# An antibody Fv against a DUF2173 family protein

## The covered surface

Let's begin with the surface our antibody covers. The target, a DUF2173 family protein from Pseudomonadota, presents a strand running into an acidic loop, with helices and a patch of arginines nearby.

Here is the target: MDLQKLMELPGALAAFTYSDRGDLQAHELREGTEITPQMLDLLSRSCVANLAIAGMEARGWEAVTGQSGFQPLKGFSVVGLEWSVVVNGNSGVVIRNRDVDYEAAFAALQVA

And here is our starting Fv: VH: QVQLQQSRAELARPGASVKMSCKASGYTFTDHYIQWVKQRPGQALEWIGYIDPFFGRSKNNQKFKDKATLTADKSSSTAYMQLSSLTSDDSAVYYCARRYGGTAYWGQGTTLTVSS VL: DIVLTQSPAILSVTPGDSVSLSCRASQSVYDDLHWYQQRSHESPRLLITYADRLASGIPSRFSGNGSGTDFTLNINSVETEDFGMYFCQQNYRSPLTFGGGTKLEIK

Here is the predicted structure of the unmutated complex.
């Protein structure tokens, strides 16, 4: 995983990887960012939990509707007031909202 | 109040090594990288690299890969830079620094003089 | 490496003058361009972050603008404490790089 390439996304503030249990494993931080490793460690656990819940919802959707467009889940994003986190697998990037390109971020996470 | 207190000026001979320190206070040491910067008289500032005290990992400018070793000691909240195989080109002021939001914190600098 | 080219190298002014300092990047750094002041025998002091955001404790006579490759630091009504060196610095791509500086000196 080359976190420095994720940091080349415009507006990227942090890039990180985590274990299947949600423990932070690695990170890169933009100089001067307000994001800390402790925040990314907490976020990593939330990402594991969110993906698990979303996976159950996607299976339930397919079972009821016959539509399989959510499966398998590629990842997800959380869009906050100022920041978005984009996650695929066990990797993520935090990007400021005014610069975020969600498709570019997902594409970069698939390669990284 | 955040402070970065650097070690005293160093005088060294060519071929030797020196280890200088940057003691941090006023914040949680593991929350932020510490950057190291070189400044020779009359020249631009050069980025050496950073130490990530959370994992104890560093990243160096390729130019300094074999010159500088960056470490941190969490128990003393101190970052270290060791410069090896010294030459006269290593004579400079060295700064440690970190930034948070719209504020920058710089150490006072450690002057290294390498003379034969 | 991203090269930052500052101009002019030396700028001689009288207190009260308004000046503009230029920093040009060899490739786009978006808004990840920062300005530092360094007085003789002192550590650098952050003036402007992200091209146009005034750093904490910096007087409003300082301002910045630009994006991409062309950036400007403005000093409105230079004061005697403003003389010294000014550097731009990009934080977009490793290695982090600094410009060569502009010396602001009394005329």
């Amino acid at each position: 995983m080359d976190l420095q390439k994720l940091m080349e996304l415009p507006g990227a503030l942090a890039a990180f990887t985590y274990s299947d249990r949600g423990d932070l494993q690695a990170h890169e931080l933009r100089e001067g960012t307000e994001i800390t490793p402790q925040m990314l460690d907490l976020l990593s656990r939330s990402c594991v939990a969110n993906l698990a819940i979303a996976g159950m919802e996607a299976r339930g959707w397919e079972a009821v509707t016959g539509q399989s467009g959510f499966q398998p889940l590629k990842g997800f994003s959380v869009v906050g007031l100022e920041w978005s986190v984009v996650v695929n697998g066990n990797s993520g990037v935090v990007i400021r909202n005014r610069d975020v390109d969600y498709e570019a971020a997902f594409a970069a996470l698939q390669v990284a | 109040q955040v402070q970065l207190q650097q070690s005293r000026a160093e005088l060294a001979r060519p071929g030797a090594s020196v280890k200088m320190s940057c003691k941090a206070s006023g914040y949680t040491f593991t929350d932020h990288y510490i950057q190291w910067v070189k400044q020779r008289p009359g020249q631009a500032l050069e980025w050496i690299g950073y130490i990530d005290p959370f994992f104890g990992r560093s990243k160096n400018n390729q130019k300094f890969k074999d010159k500088a070793t960056l470490t941190a000691d969490k128990s003393s909240s101190t970052a270290y830079m060791q410069l090896s195989s010294l030459t006269s080109d290593d004579s400079a002021v060295y700064y440690c620094a970190r930034r948070y939001g719209g504020t920058a914190y710089w150490g006072q600098g450690t002057t290294l003089t390498v003379s034969s | 490496d991203i090269v930052l080219t500052q101009s002019p190298a030396i700028l001689s002014v009288t207190p009260g003058d308004s000046v503009s300092l230029s920093c040009r990047a060899s490739q786009s750094v978006y808004d990840d361009l920062h300005w530092y002041q360094q007085r003789s025998h002192e550590s650098p002091r952050l003036l402007i972050t992200y091209a146009d955001r005034l750093a904490s404790g910096i007087p409003s006579r300082f301002s910045g603008n630009g994006s991409g490759t062309d950036f400007t630091l403005n000093i409105n009504s230079v004061e005697t404490e403003d003389f010294g060196m000014y550097f731009c610095q990009q934080n977009y791509r490793s290695p982090l790089t600094f410009g060569g500086g502009t010396k602001l000196e009394i005329k």

Every structure and binding effect we discuss is computed, and none is measured. Numbering is sequential along each chain. Binder residues carry VH or VL, and unprefixed residues are the target's. Each variant is built on the best design so far, the baseline, and only an improvement replaces it.

## The strand and its flanks

With VH F54Y/R57S and VL Y92R, predicted binding deteriorates sharply. In the baseline's CDR-H2, VH Phe54 rests on Pro37 and VH Arg57 hydrogen-bonds to the Gln25 backbone, while VL Tyr92 in CDR-L3 engages Glu8 and Arg30. The variant cannot be placed reliably, so we cannot tell which swap matters.

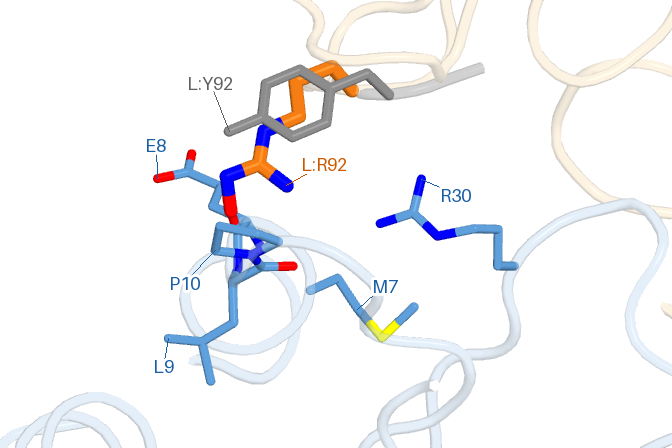
VL Y92R near target Glu8, Pro10 and Arg30, with the old side chain gray, the new one orange and the target's residues blue. Throughout, dashed lines are the polar contacts of just the one model drawn; the text counts only contacts that most of the models share.

We modify the binder through VH Y33L/F55T and VL Y50M, and its predicted affinity falls steeply. VH Tyr33 in CDR-H1 ordinarily lies against His27 and Leu29 and hydrogen-bonds to them. VH Phe55 covers Leu24, Gln25 and His27, while VL Tyr50 in CDR-L2 only grazes the target. Losing aromatic cover over the strand may hurt, although the new arrangement is uncertain.

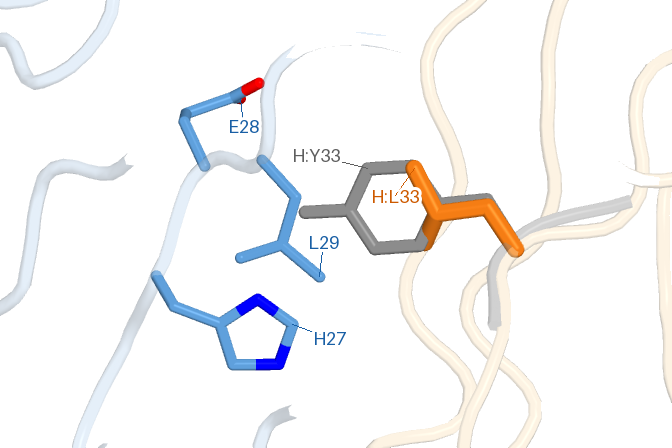
VH Y33L, laid onto the baseline's pose, beside target His27, Glu28 and Leu29.

## The acidic loop and neighboring strand

VL Y30L/N91D is predicted to destabilize the complex. VL Leu30 in CDR-L1 keeps the tyrosine's contact with Pro10, but VL Asp91 loses the asparagine's hydrogen bond to the Glu31 backbone, plausibly because a carboxylate cannot donate one. Elsewhere, bonds to His27, Gln25 and Glu8 also disappear.

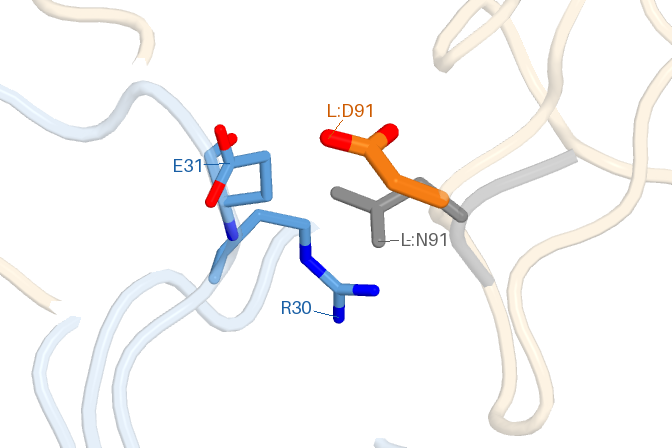
VL N91D beside target Arg30 and Glu31.

After VH Y50I/R99L/G101S, modelled binding deteriorates. VH Ile50 lacks the hydroxyl that bonds to Glu28. In CDR-H3, VH Leu99 still touches Glu31 but gives up the arginine's hydrogen bonds to it. VH Ser101 adds a bond to Glu34, and VH Lys59 gains a salt bridge with Glu28, apparently without making up the difference.

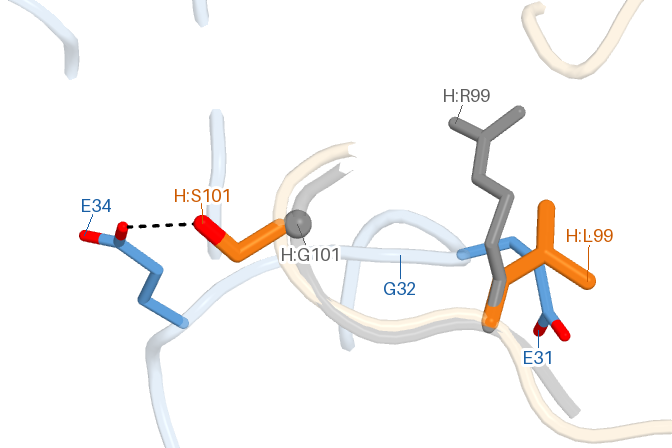
VH R99L/G101S beside target Glu31, Gly32 and Glu34.

Through VH Y33F and VL N91T, the binder's expected affinity drops a long way. Phenylalanine keeps the ring but lacks the hydroxyl that bonds to the strand, and threonine shortens the polar reach toward Glu31. Either could matter, but no dependable structure emerges to separate them.

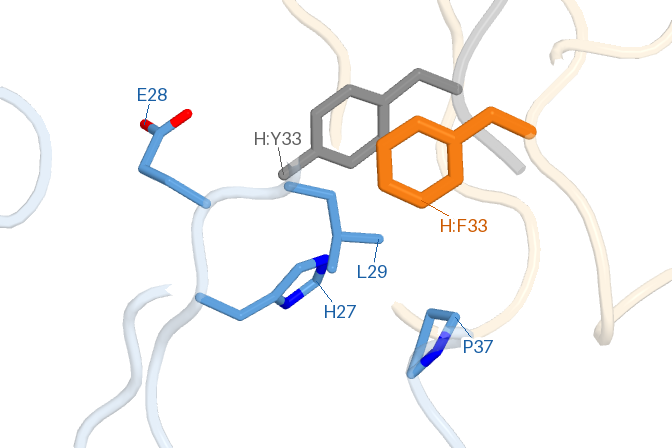
VH Y33F near target His27, Glu28, Leu29 and Pro37.

The computed outcome of VL Y50L/N91W is a strongly destabilized complex. Tryptophan may crowd the place where VL Asn91 meets Arg30 and Glu31, and leucine removes a nearby ring. That remains an inference, since the variant's placement is unresolved.

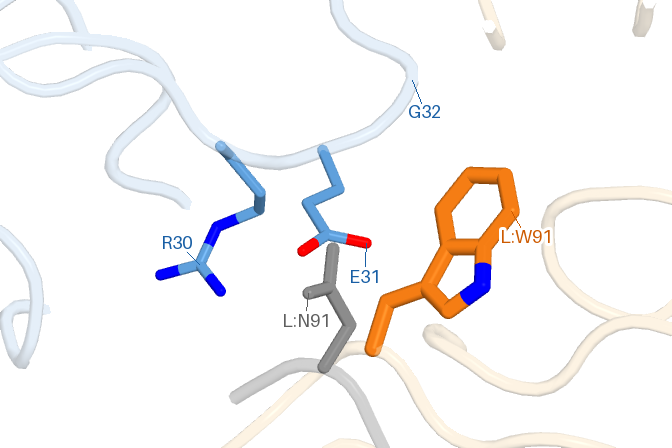
VL N91W beside target Arg30, Glu31 and Gly32.

## The edges of the site

Predicted binding after VH F54L and VL Y50H is much weaker. The swaps replace the ring against Pro37 and the tyrosine that skims Leu13, Arg30, Glu31 and Arg96. We get no trustworthy geometry, and those modest baseline contacts hardly explain so large a loss.

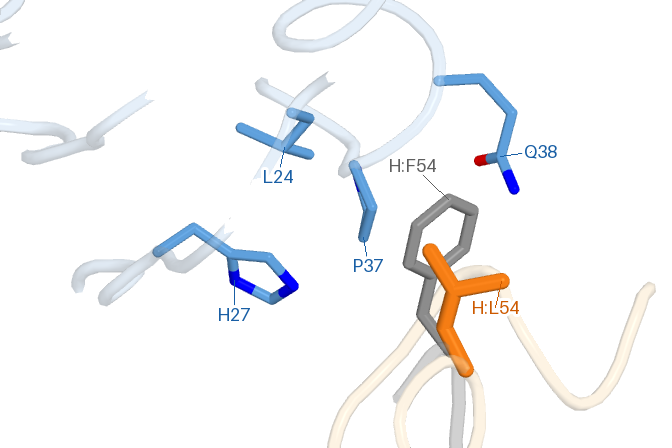
VH F54L near target Leu24, His27, Pro37 and Gln38.

When we introduce VH D31E/R99A, computed affinity plunges. Glutamate lengthens the CDR-H1 side chain against Thr36, while alanine removes the arginine lying along Glu31 and Gly32. The binding mode is uncertain, but this and the earlier leucine swap suggest that the acidic loop prefers a long, positive hydrogen-bond donor.

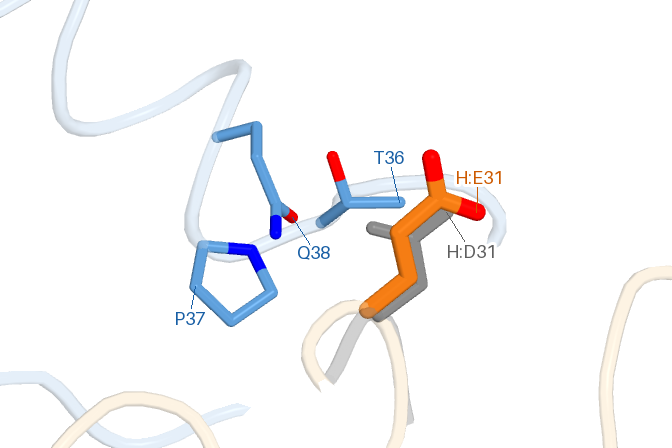
VH D31E beside target Thr36, Pro37 and Gln38.

VH Y100F with VL Y50A greatly destabilizes the modelled complex. VH Phe100 still lies against Glu34, as the tyrosine does, whereas VL Ala50 makes no lasting contact. Suspicion therefore falls on losing VL Tyr50, although its faint contacts don't show why, and the missing VH hydroxyl could contribute.

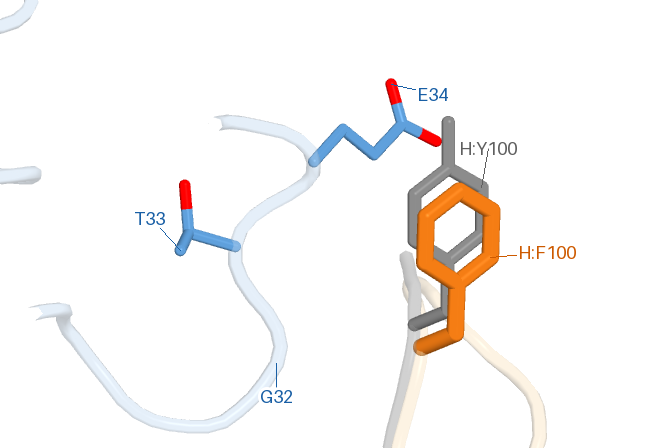
VH Y100F beside target Gly32, Thr33 and Glu34.

After VH D31N/F54Y and VL S94L, predicted binding improves, and all three swaps enter the baseline. VH Asn31 and VH Tyr54 preserve the contacts with Thr36 and Pro37. In CDR-L3, VL Leu94 settles against Gln4, which serine scarcely reaches. VH Lys59 trades its bond to Gln4 for a salt bridge with Glu28, and VH Tyr50 now leans on Glu28 too. Fuller packing and less negative charge near an acidic loop may both help, but no swap can take the credit alone.

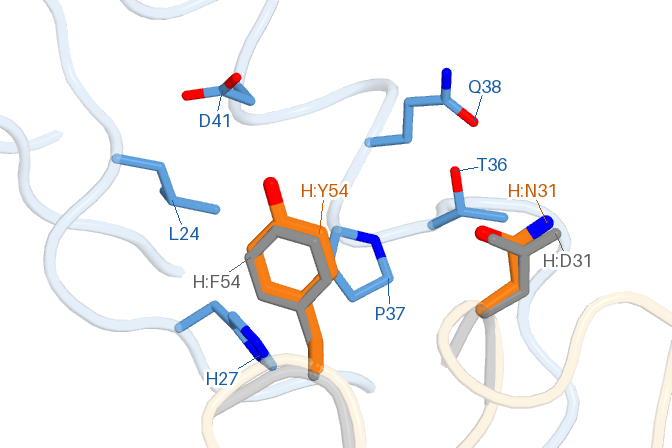
VH D31N/F54Y near target His27, Thr36, Pro37 and Gln38.

## Around Arg30 and across the strand

We alter this baseline through VL N91D/Y92L/R93K, and predicted affinity holds about steady, so the swaps are left behind. VL Asp91 loses its hold on Glu31. VL Leu92 and VL Lys93 touch Glu8 without the former hydrogen bond and salt bridge. However, the backbone bonds to Arg30 survive, the VL Leu92 backbone gains a bond to Gln4, and VL Tyr50 meets Arg96, which may compensate.

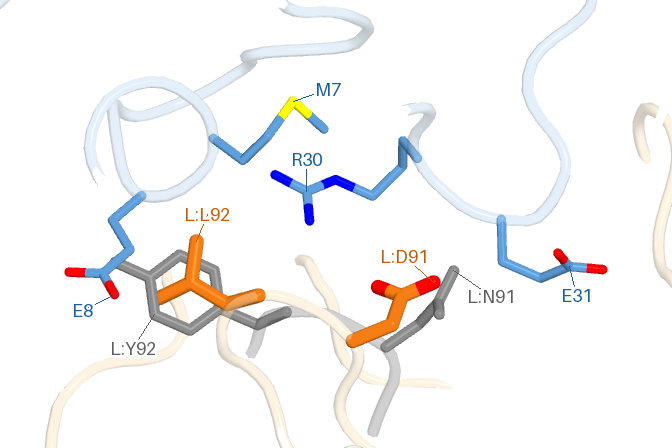
VL N91D/Y92L near target Met7, Glu8, Arg30 and Glu31.

For VH T30M/Y33E/G101Q, the predicted outcome is a far less stable complex, with no reliable orientation. VH Thr30 only brushes Pro37 in the baseline, so the other swaps seem likelier causes. Glutamate replaces the ring on the strand with a negative charge near Glu28, and glutamine adds bulk where VH Gly101 bonds to Gly32, backbone to backbone.

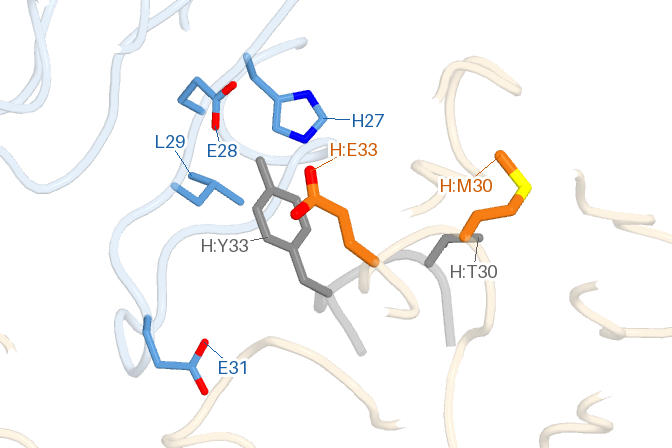
VH T30M/Y33E with target His27, Glu28, Leu29 and Glu31.

Modelled binding after VL Y30L/D32N improves, and this pair joins the baseline. VL Leu30 keeps the Pro10 contact, while VL Asn32 gives up the aspartate's salt bridge with Arg30. Meanwhile, VL Asn91 closes against Arg30, and VH Arg99 gains a salt bridge with Glu31, although Glu31 loses hydrogen bonds from VH Gln35 and the VH Arg99 backbone. Perhaps removing an acid lets the loop find better partners. VL Y30L also appears in an earlier losing variant, so its own contribution is unclear.

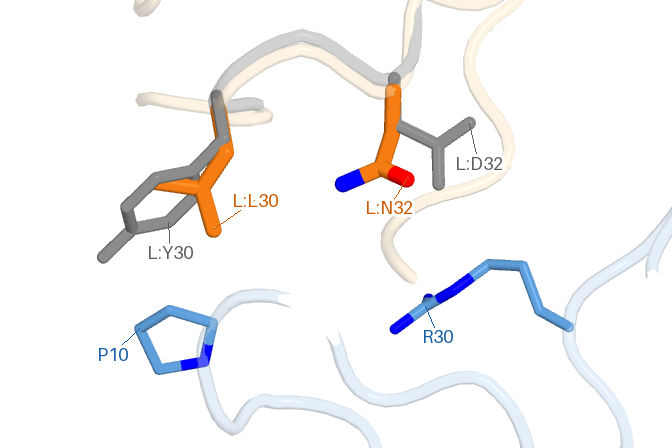
VL Y30L/D32N beside target Pro10 and Arg30.

## The Gln4 and Glu8 helix, with the heavy-chain contacts

With VH Y50I/Y100L and VL L94D, expected affinity falls heavily. These swaps remove the rings against Glu28 and Glu34 and put a short acid where leucine meets Gln4. Lost packing is a reasonable guess, though the variant has no well-defined placement.

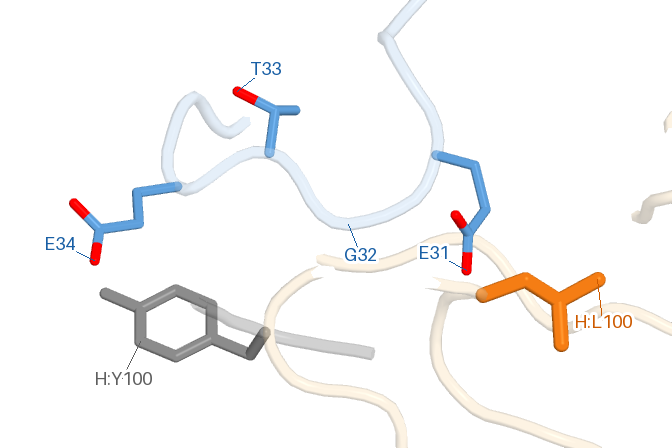
VH Y100L, laid onto the baseline's pose, near target Glu31, Gly32, Thr33 and Glu34.

VH R57K/T103R with VL Y92L leaves predicted stability essentially unchanged, and we keep the baseline. VH Lys57 loses the bond to Gln25, and VH position 103 makes no persistent contact before or after. VL Leu92 lets go of Glu8, but its backbone bonds to Gln4 and Arg30, which may explain why leucine is again tolerated.

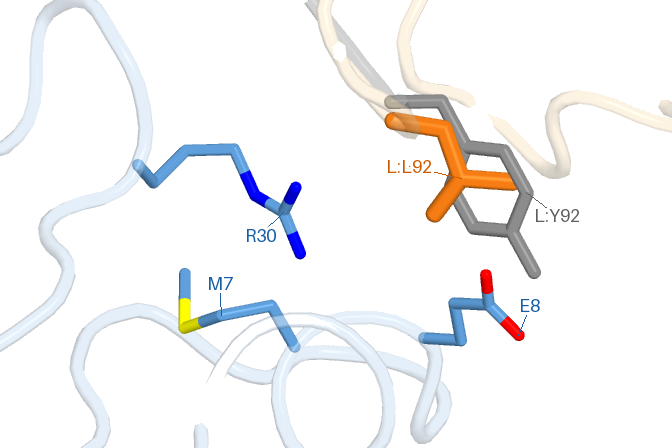
VL Y92L near target Met7, Glu8 and Arg30.

After VH Y33L and VL Y92E, computed binding deteriorates. VH Leu33 still touches Leu29 but loses His27 and the tyrosine's hydrogen bonds. VL Glu92 keeps its backbone bond to Arg30 but leaves Glu8, and the salt bridge from VL Arg93 to Glu8 breaks. Repulsion between the glutamates may add to the losses on the strand.

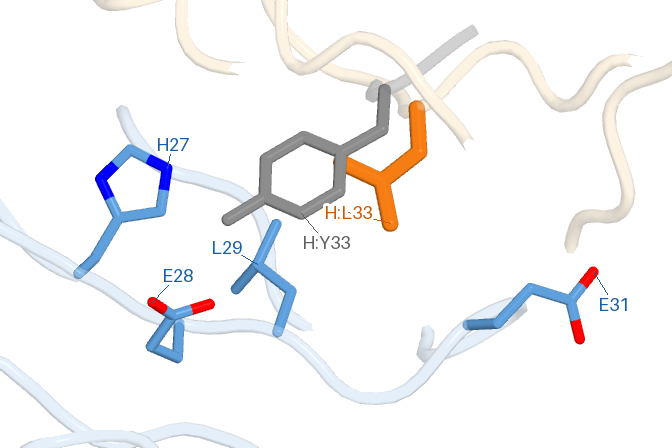
VH Y33L near target His27, Glu28, Leu29 and Glu31.

## The whole interface

Our best design carries VH D31N/F54Y and VL Y30L/D32N/S94L. It is predicted to bind far better than the start, and its interface is modelled with confidence.

Here is its sequence: VH: QVQLQQSRAELARPGASVKMSCKASGYTFTNHYIQWVKQRPGQALEWIGYIDPYFGRSKNNQKFKDKATLTADKSSSTAYMQLSSLTSDDSAVYYCARRYGGTAYWGQGTTLTVSS VL: DIVLTQSPAILSVTPGDSVSLSCRASQSVLDNLHWYQQRSHESPRLLITYADRLASGIPSRFSGNGSGTDFTLNINSVETEDFGMYFCQQNYRLPLTFGGGTKLEIK

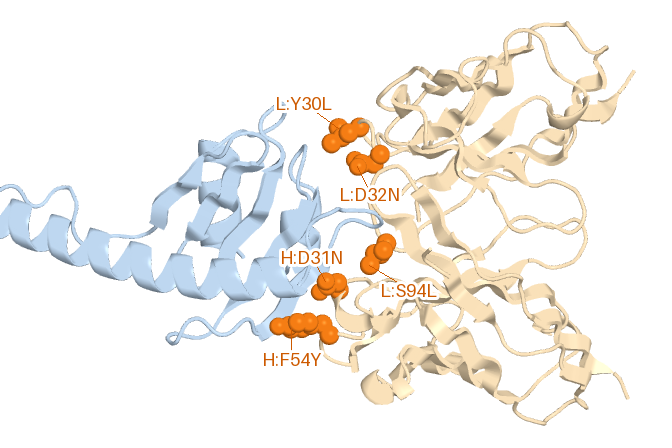
The final complex, with the target pale blue, the binder pale orange and the side chains changed from the start as orange spheres.

So what does this target want? Our swaps always come in groups, so each preference is an inference. Along the strand, the predictions favor aromatic cover with hydrogen bonding: VH Tyr33 at His27 and Leu29, VH Phe55 alongside, and VH Tyr50 at Glu28, supported by positive VH Lys59. At the acidic loop, they favor positive VH Arg99, aromatic VH Tyr100, small VH Gly101 and a compact amide at VL Asn91, although aspartate is tolerated there in one combination.

Around the edges, they favor leucines against Gln4 and Pro10, a ring against Pro37, and neutral amides at VH position 31 and VL position 32. VL position 92 can accept leucine, with its backbone still holding Arg30.

The predictions argue against adding acids near the target's glutamates, crowding the loop, or replacing VH Tyr33 or VH Arg99. They also favor keeping VL Tyr50: slight as its contacts look, every variant that replaces it is predicted to bind far worse.